# Sequence changes in a nanobody against a HicA family toxin: computed effects on the interface

The target was a bacterial HicA family toxin from a type II toxin-antitoxin system, and the binder was a nanobody. Residues are numbered sequentially along each chain shown.

Target sequence: MATLKIRDINKALLKKGFFSQESDHTFFYLFVNGQKTSIWTKYSHGEKEIGNPLIAQMASQTKLEKDQFMDLIRCPLSKEKYIDILKNNGHIK

Starting nanobody sequence: QVQLQESGGGLVQAGGSLRLSCAASGRTFSLYGVGWFRQAPGKEREFVATVALEYDQIVYADFVKGRFTLSRDNAKNMVYLQMNSLKPEDTAVYYCGASTSTIPSITAKGYNYWGQGTQVTVSS

Structure prediction before any mutation:
Amino acid sequence: MATLKIRDINKALLKKGFFSQESDHTFFYLFVNGQKTSIWTKYSHGEKEIGNPLIAQMASQTKLEKDQFMDLIRCPLSKEKYIDILKNNGHIK
Amino acid sequence: QVQLQESGGGLVQAGGSLRLSCAASGRTFSLYGVGWFRQAPGKEREFVATVALEYDQIVYADFVKGRFTLSRDNAKNMVYLQMNSLKPEDTAVYYCGASTSTIPSITAKGYNYWGQGTQVTVSS
Repeated sequence: MATLKIRDINKALLKKGFFSQESDHTFFYLFVNGQKTSIWTKYSHGEKEIGNPLIAQMASQTKLEKDQFMDLIRCPLSKEKYIDILKNNGHIK
Repeated sequence: QVQLQESGGGLVQAGGSLRLSCAASGRTFSLYGVGWFRQAPGKEREFVATVALEYDQIVYADFVKGRFTLSRDNAKNMVYLQMNSLKPEDTAVYYCGASTSTIPSITAKGYNYWGQGTQVTVSS
């Protein structure tokens, strides 16, 4: 059973180029070279941890397989490699 | 406390340039983001540009389209907004905002401190 702490998600997403937008959820949008891309993810307010269903949802939103998303948050997957994955799969230019 | 003071606004013709300055003082070590927002009459404060201070990541609103450049002078606790190719629709009060959140936001809601604003008016 995998879980991720929201604090770790926040720290990792900022490091990888995401910026937040607060509304009824906390949204994150990926910026590349200062420009907003179509890549985003979100979680509900008040969460301290998320488990497998929400991890899968956030992985899908960030255009990653679950294991890649875990690597994004836990740091083996760098910002540069993440951007390369997105470009190679045609999700960003 | 953090105090923010904007300057550099004014009246300019379309196609012209202005450079806005934001001076930060007080407990600036607590800040994680500094950004520029603007507000036209009857509208909410709109994101223009922000910097996440930890990784010096600078991002811009879509409407900027390369016309504005955010820069910093850390020694002076200054953040600047160079505005080129100004259009009448850029007319607004421009505000400097600062955030103590470790995840700087592209919405005004995420900012804790604000300056008084500086008026930018672009005539056609």

The structures and the shifts in binding described here were all computed, the latter from how favorably a structure prediction model scored each variant's interface, and none were measured.

## 1. Ala52 to Tyr, Tyr55 to Asn, Ile106 to Trp

The first round made three changes to the starting design, which served as the first reference. Two were in CDR2. Ala52 lay against the target's Phe19, and Tyr55 covered Leu14 and Lys15 on a target helix. The third was in CDR3, where Ile106 sat against the target's Phe19, Gln21 and Phe31 and shared backbone-to-backbone hydrogen bonding with Ser20.

The triple variant ranked far lower than the reference, which was kept. The model did not settle on a placement for any of the new side chains, so no new contacts can be read. Asn55 gave up an aromatic ring, while Tyr52 and Trp106 added bulk. Any of these may have hurt, and the round cannot separate them.

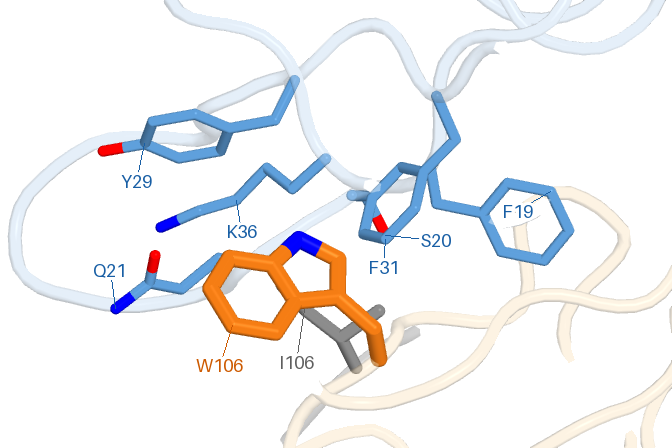
Close-up of Ile106 to Trp, with the old side chain in gray, the new one in orange and the target's Phe19, Ser20, Gln21, Tyr29, Phe31 and Lys36 in blue. These views use one predicted model apiece and draw its polar contacts as dashes; the text goes by what most predictions agree on, which may be fewer bonds.

## 2. Thr50 to Ala

Thr50, in CDR2, rested against the target's Phe19. This round shortened it to alanine, removing its hydroxyl and a methyl group.

Predicted binding was essentially unchanged, and the reference stayed in place. Ala50 made only marginal contact with Phe19, and the hydrogen bond between the binder's Gln57 and the target's Lys79 disappeared. Since neither loss moved the ranking, the Thr50 side chain probably contributed little in this design.

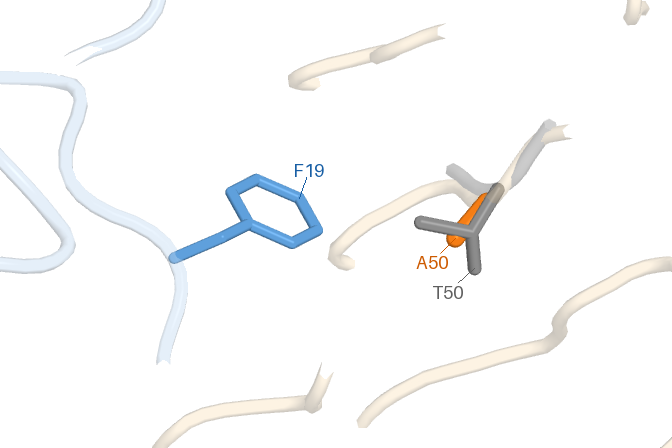
Close-up of Thr50 to Ala, with the target's Phe19 drawn.

## 3. Tyr55 to Phe, Gln57 to His, Ile103 to Trp

In CDR2, Tyr55 covered the target's Leu14 and Lys15. Its neighbor Gln57 touched Phe19, and its side chain hydrogen-bonded to the backbone of Leu14 and to Lys79. In CDR3, Ile103 lay against Asn10 and Phe28, and its backbone hydrogen-bonded to Ser20. All three were replaced together.

The variant scored level with the reference, which was retained. Phe55 still covered Leu14 and Lys15, as expected if the ring matters more than the hydroxyl. His57 kept the bond to the Leu14 backbone and touched Lys15 and Phe19, but lost Lys79. Trp103 moved to Arg7, Asn10 and Lys11. Elsewhere, Thr107 gained a hydrogen bond to the backbone of Glu22, while Pro104 lost its backbone pairing with Ser20. These gains and losses may have balanced out.

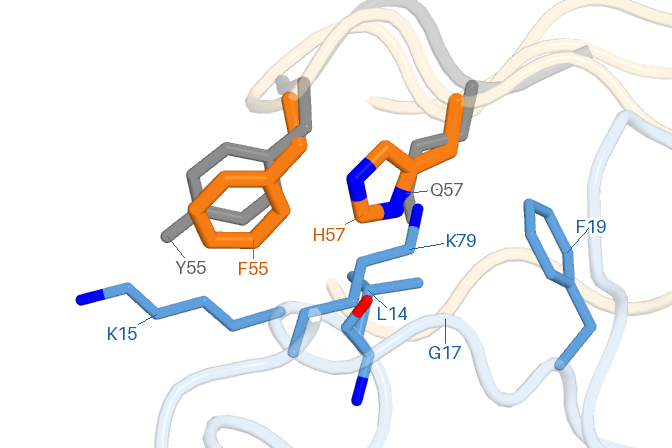
Close-up of Tyr55 to Phe and Gln57 to His, with the target's Leu14, Lys15, Gly17, Phe19 and Lys79 drawn.

## 4. Ile106 to Asn

Ile106 was now changed alone. In the reference its side chain sat against the target's Phe19, Gln21 and Phe31, while its backbone paired with Ser20. Asparagine is slightly smaller and strongly polar.

The variant was a far poorer predicted binder, and the reference stood. The model gave no reliable position for Asn106. The likely reason is polarity: an amide is a poor partner for two phenylalanines that had been meeting a greasy side chain.

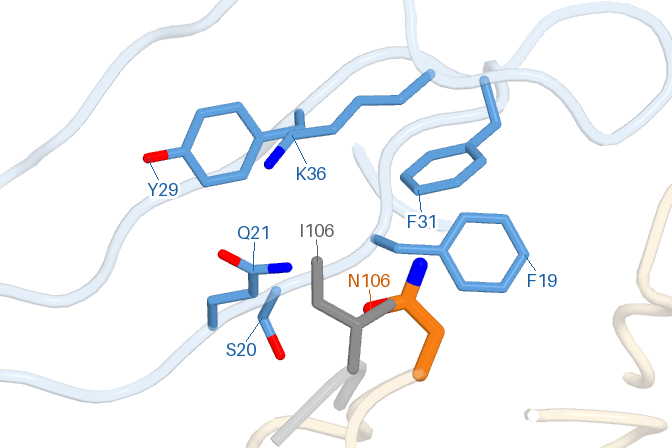
Close-up of Ile106 to Asn, with the target's Phe19, Ser20, Gln21, Tyr29, Phe31 and Lys36 drawn.

## 5. Ile103 to Thr

Ile103, in CDR3, touched the target's Asn10 and Phe28 and made a backbone hydrogen bond to Ser20. Threonine is also branched, but smaller and more polar.

No real difference from the reference emerged, and the change was not carried forward. Thr103 reproduced all of the old contacts, including the backbone bond. With a polar asparagine and an aromatic phenylalanine as neighbors, this spot plausibly accepts either kind of side chain.

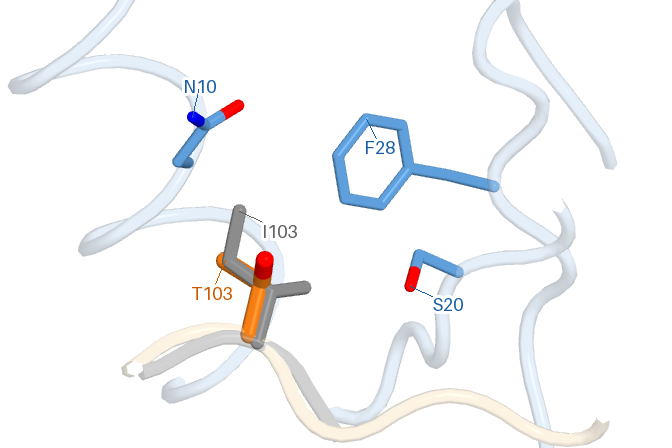
Close-up of Ile103 to Thr, with the target's Asn10, Ser20 and Phe28 drawn.

## 6. Thr50 to Met, Ala52 to Phe, Tyr55 to Glu

This round altered three CDR2 positions at once. In the reference, Thr50 and Ala52 both rested against the target's Phe19, and Tyr55 lay over Leu14 and Lys15.

Predicted binding was far weaker, so the reference remained. Met50 and Phe52 still met Phe19, but Glu55 held no steady contact with the target. The side chain of Gln57 lost its hydrogen bonds to the Leu14 backbone and to Lys79, and that of Ser105 lost its bond to the Ser20 backbone. Glutamate's charge could in principle have attracted Lys15, yet it did not make up for the missing ring. The separate effects of Met50 and Phe52 remain unknown.

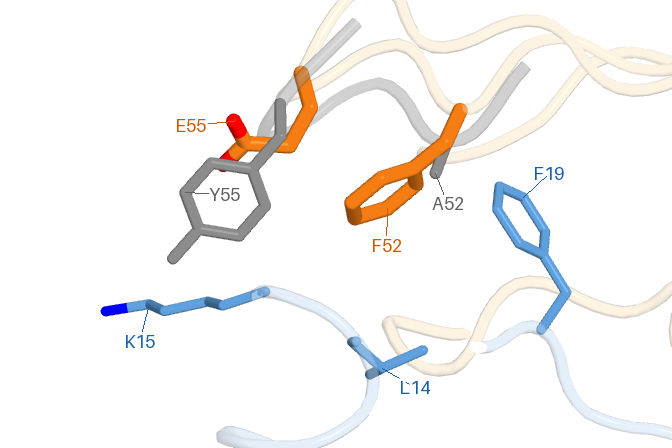
Close-up of Ala52 to Phe and Tyr55 to Glu, with the target's Leu14, Lys15 and Phe19 drawn.

## 7. Ile103 to His

Position 103 was tested again, this time with histidine, an aromatic and polar side chain. The isoleucine it replaced touched the target's Asn10 and Phe28, with a backbone hydrogen bond to Ser20.

The variant ranked about even with the reference, which was kept. His103 preserved those contacts and added side-chain hydrogen bonds to Asn10 and Ser20. The extra bonds brought no predicted benefit, perhaps because they only offset the loss of a hydrophobic side chain.

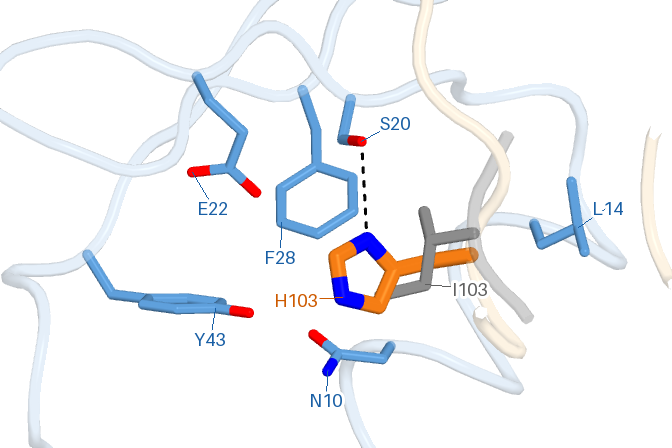
Close-up of Ile103 to His, with the target's Asn10, Leu14, Ser20, Glu22, Phe28 and Tyr43 drawn.

## 8. Thr102 to Trp, Thr107 to Ile, Lys109 to Arg

Three CDR3 residues changed together. Thr102 came only marginally near the target's Leu14, Thr107 lay against Gln21, and Lys109 skimmed Glu22 and Ser23.

The result was a near tie, and the reference was unchanged. Trp102 spread over Asn10, Lys11 and Leu14, Ile107 stayed on Gln21, and Arg109 formed a hydrogen bond to the backbone of Glu22. Meanwhile, Pro104 lost its contact with Leu14. The new contacts may have been partly paid for by that loss, so more contact did not mean stronger predicted binding.

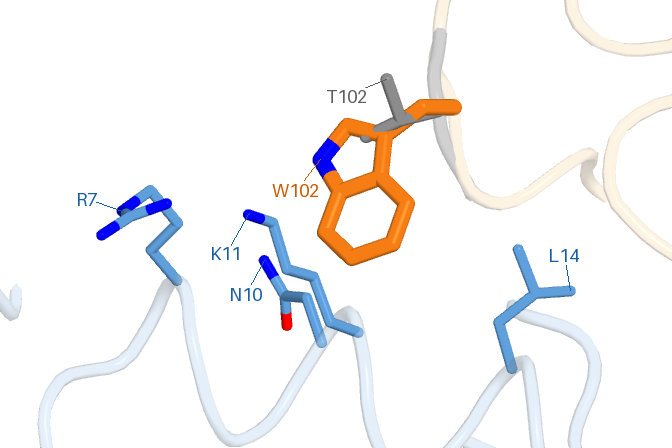
Close-up of Thr102 to Trp, with the target's Arg7, Asn10, Lys11 and Leu14 drawn.

## 9. Pro104 to Ser, Ile106 to Asn, Lys109 to Leu

Pro104, in CDR3, touched the target's Leu14 and paired with Ser20 through its backbone. Ile106 sat against Phe19, Gln21 and Phe31, also pairing with Ser20, and Lys109 skimmed Glu22 and Ser23. All three were replaced.

The variant scored far below the reference, which was held. None of the new side chains received a trustworthy placement. Asn106 had already brought a similar drop by itself, so its polarity probably accounts for much of this one. What Ser104 and Leu109 added cannot be told.

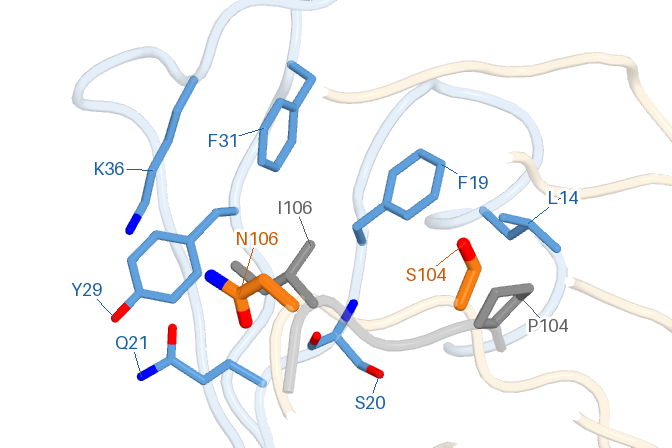
Close-up of Pro104 to Ser and Ile106 to Asn, with the variant laid onto the earlier design's pose and the target's Leu14, Phe19, Ser20, Gln21, Tyr29, Phe31 and Lys36 drawn.

## 10. Thr107 to Ser

Thr107, near the end of the CDR3 contact region, lay against the target's Gln21. Serine keeps the hydroxyl but lacks the methyl group.

This variant ranked higher and became the new reference. Ser107 made only slight contact with Gln21 and Glu22, less than threonine had made. The contacts therefore do not explain the gain. A smaller side chain may simply have suited this edge of the interface.

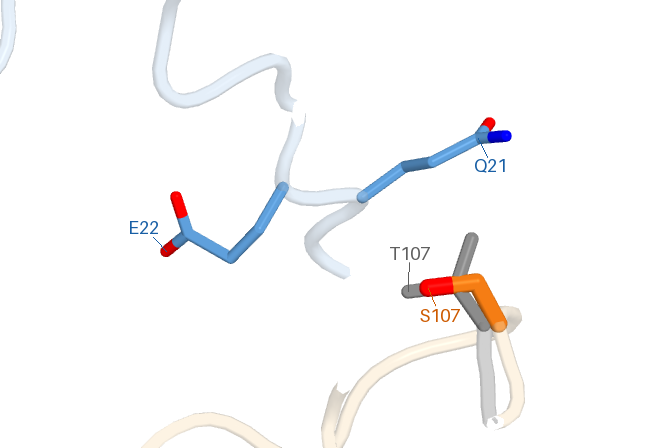
Close-up of Thr107 to Ser, with the target's Gln21 and Glu22 drawn.

## 11. Gly33 to Ala, Gln57 to Asn, Pro104 to Val

With Ser107 in place, three further changes were made. Gly33, in CDR1, had no steady contact with the target. Gln57, in CDR2, touched Phe19, and its side chain hydrogen-bonded to the Leu14 backbone and to Lys79. Pro104, in CDR3, met Leu14 and paired with Ser20 through its backbone.

The combination was a better predicted binder, and all three changes were carried forward. Ala33 still made no steady contact. Asn57 kept Phe19 and the Leu14 backbone bond but not Lys79. Val104 touched both Leu14 and Phe19 and gained a further backbone hydrogen bond to Ser20. A hydrophobic valine suits those two neighbors, though the round does not show which change produced the gain.

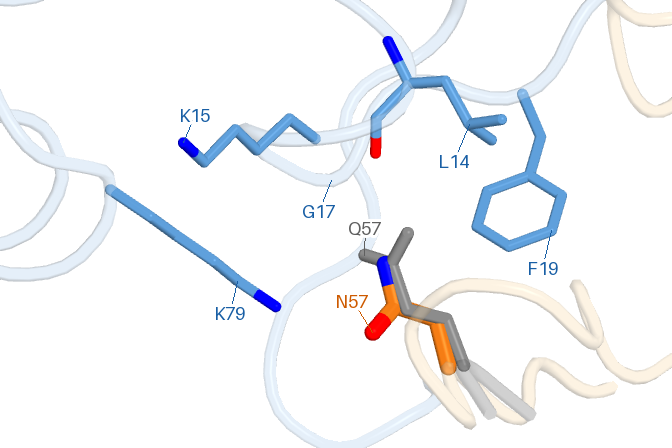
Close-up of Gln57 to Asn, with the target's Leu14, Lys15, Gly17, Phe19 and Lys79 drawn.

## 12. Ile106 to Leu

In the updated reference, Ile106 lay against the target's Phe19 and Phe31 and kept its backbone pairing with Ser20. Leucine is equally hydrophobic, but branches at a different point.

Predicted binding was weaker, and isoleucine stayed. Leu106 kept the same direct contacts, but nearby Val59 lost its contact with Gly34, and the Ser105 side chain lost its hydrogen bond to the Ser20 backbone. Because hydrophobicity was preserved, side-chain shape is the likelier cause.

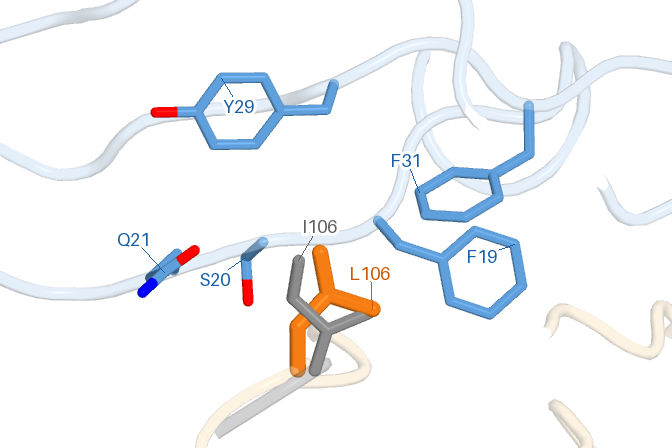
Close-up of Ile106 to Leu, with the target's Phe19, Ser20, Gln21, Tyr29 and Phe31 drawn.

## 13. Tyr55 to Arg

Tyr55 still covered the target's Leu14 and Lys15 from CDR2. Here it alone was exchanged, for a long, positively charged arginine.

The variant fell far below the reference, which was left as it was. No dependable position was predicted for Arg55. Losing the aromatic ring is the reason that best fits all the replacements seen here, and placing a positive charge near Lys15 may have made matters worse.

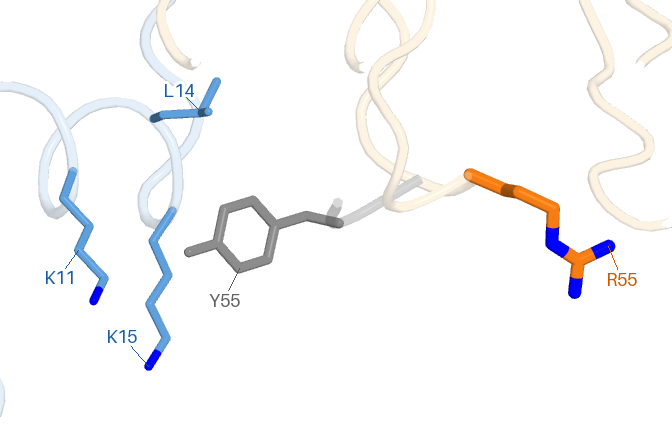
Close-up of Tyr55 to Arg, with the variant laid onto the earlier design's pose and the target's Lys11, Leu14 and Lys15 drawn.

## 14. Tyr55 to Glu, Ile58 to Ser, Ser107 to His

Tyr55 lay over the target's Leu14 and Lys15, Ile58 in CDR2 was only marginally in contact with Gly34, and Ser107 in CDR3 just reached Gln21. All three were changed.

The outcome was a far poorer predicted binder, and the reference did not move. The model was unsure where any of the three new side chains would sit. Loss of the ring at position 55 is a plausible main cause, but the shares of Ser58 and His107 cannot be separated from it.

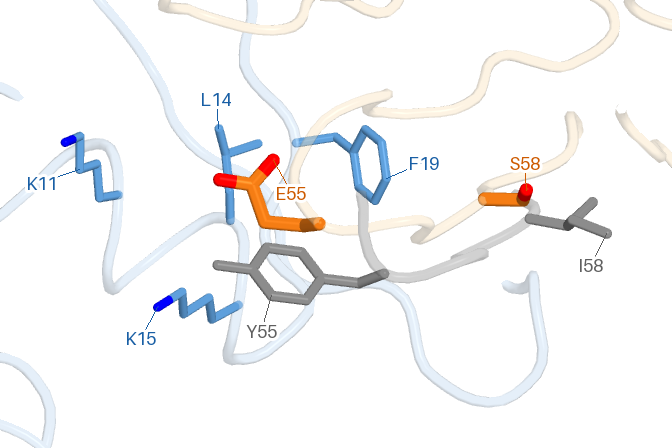
Close-up of Tyr55 to Glu and Ile58 to Ser, with the target's Lys11, Leu14, Lys15 and Phe19 drawn.

## 15. Val104 to Tyr

Val104 touched the target's Leu14 and Phe19, and its backbone hydrogen-bonded with Ser20. Tyrosine brought a much larger side chain with an aromatic ring and a hydroxyl.

Tyr104 ranked far lower, so valine was kept. The new residue retained every one of the direct contacts, while Val59 lost Gly34 and Ile103 lost Ser20. These small losses hardly account for so large a drop. Tyrosine's bulk may have been poorly accommodated.

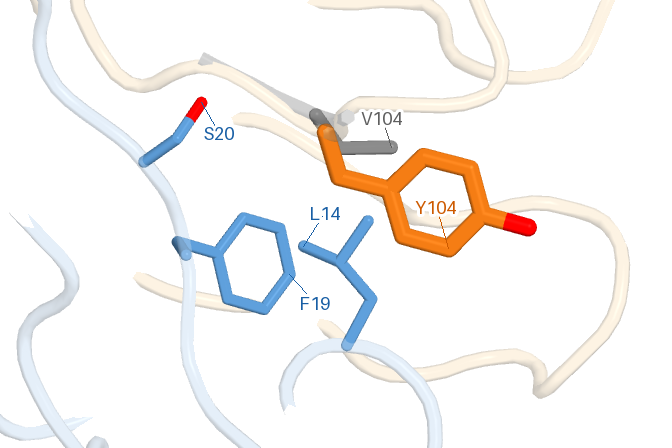
Close-up of Val104 to Tyr, with the target's Leu14, Phe19 and Ser20 drawn.

## 16. Asn57 to Asp

Asn57 touched the target's Phe19, and its side chain hydrogen-bonded to the backbone of Leu14. Aspartate is almost the same size but negatively charged.

The two versions were hard to tell apart in predicted binding, and the reference kept its asparagine. Asp57 stayed on Phe19 and formed a salt bridge with Lys79, but gave up the bond to the Leu14 backbone. One polar interaction seems to have been traded for another.

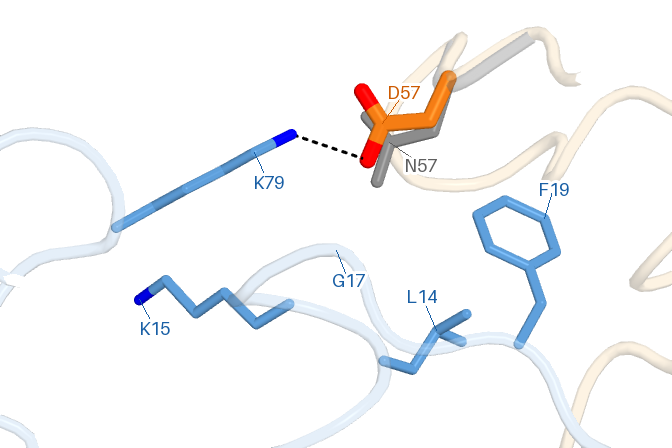
Close-up of Asn57 to Asp, with the target's Leu14, Lys15, Gly17, Phe19 and Lys79 drawn.

## 17. Val59 to Ala

Val59, in CDR2, lay against the target's Phe19, Phe31 and Gly34. Alanine is also nonpolar, but smaller.

The variant scored above the reference and replaced it. Ala59 still touched Phe19 and Phe31, though no longer Gly34, and Asn57 gained a hydrogen bond to Lys79. That bond may have helped, but the same contact had been lost from Gln57 earlier without any cost, so the reason remains uncertain.

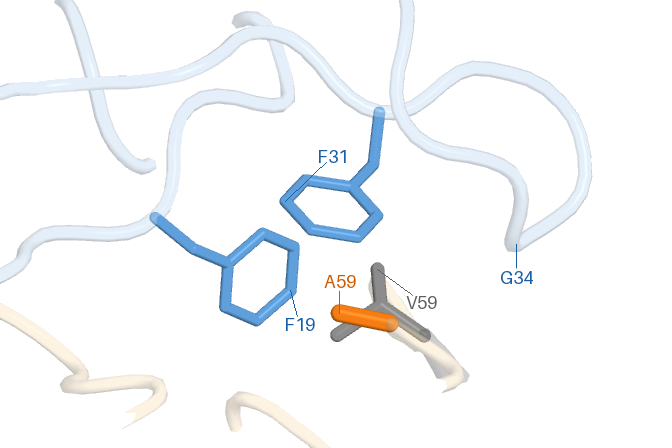
Close-up of Val59 to Ala, with the target's Phe19, Phe31 and Gly34 drawn.

## The overall best design

The variant from the last round was the best overall, and it ranked far higher than the starting design. It carried Gly33 to Ala, Gln57 to Asn, Val59 to Ala, Pro104 to Val and Thr107 to Ser.

Final nanobody sequence: QVQLQESGGGLVQAGGSLRLSCAASGRTFSLYAVGWFRQAPGKEREFVATVALEYDNIAYADFVKGRFTLSRDNAKNMVYLQMNSLKPEDTAVYYCGASTSTIVSISAKGYNYWGQGTQVTVSS

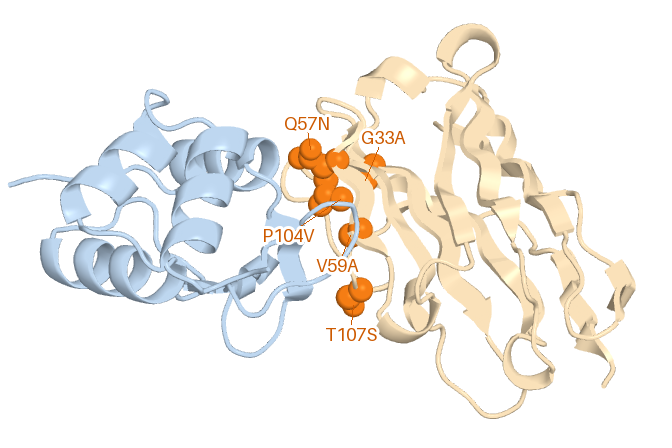
The whole final complex, with the target in pale blue, the binder in pale orange and the side chains that differ from the start shown as orange spheres.

## What this target wants from a binder

The predictions favor a binder that covers the target's Leu14, Lys15, Phe19 and Phe31 with well-fitted, mostly hydrophobic side chains, while CDR3 pairs with the backbone of Ser20.

Binder position 55 needs an aromatic ring over Leu14 and Lys15. Tyrosine served throughout and phenylalanine was tolerated in a combination. Arginine alone was strongly disfavored, and asparagine and glutamate appeared only in combinations that fell far behind.

Position 106 favors isoleucine against Phe19 and Phe31. Leucine was worse and asparagine far worse; tryptophan was tried only within a failed combination. Position 104 favors a compact hydrophobic residue near Leu14 and Phe19. Valine arrived in a successful combination, whereas tyrosine alone was heavily penalized.

Position 57 suits a polar side chain that can reach the Leu14 backbone or Lys79, with neither contact proving essential. At position 59, small alanine was preferred to valine, and at position 107 serine was preferred to threonine. Position 103 is permissive: threonine and histidine each matched isoleucine. Position 50 tolerated alanine.

The changes to avoid are those that remove the ring at 55, place a polar side chain at 106 or put a bulky one at 104. Larger aromatic residues at 52 appeared only in failed combinations, so caution there is reasonable but unproven. Added contacts are not a reliable guide either, since several variants gained them without any improvement in predicted binding.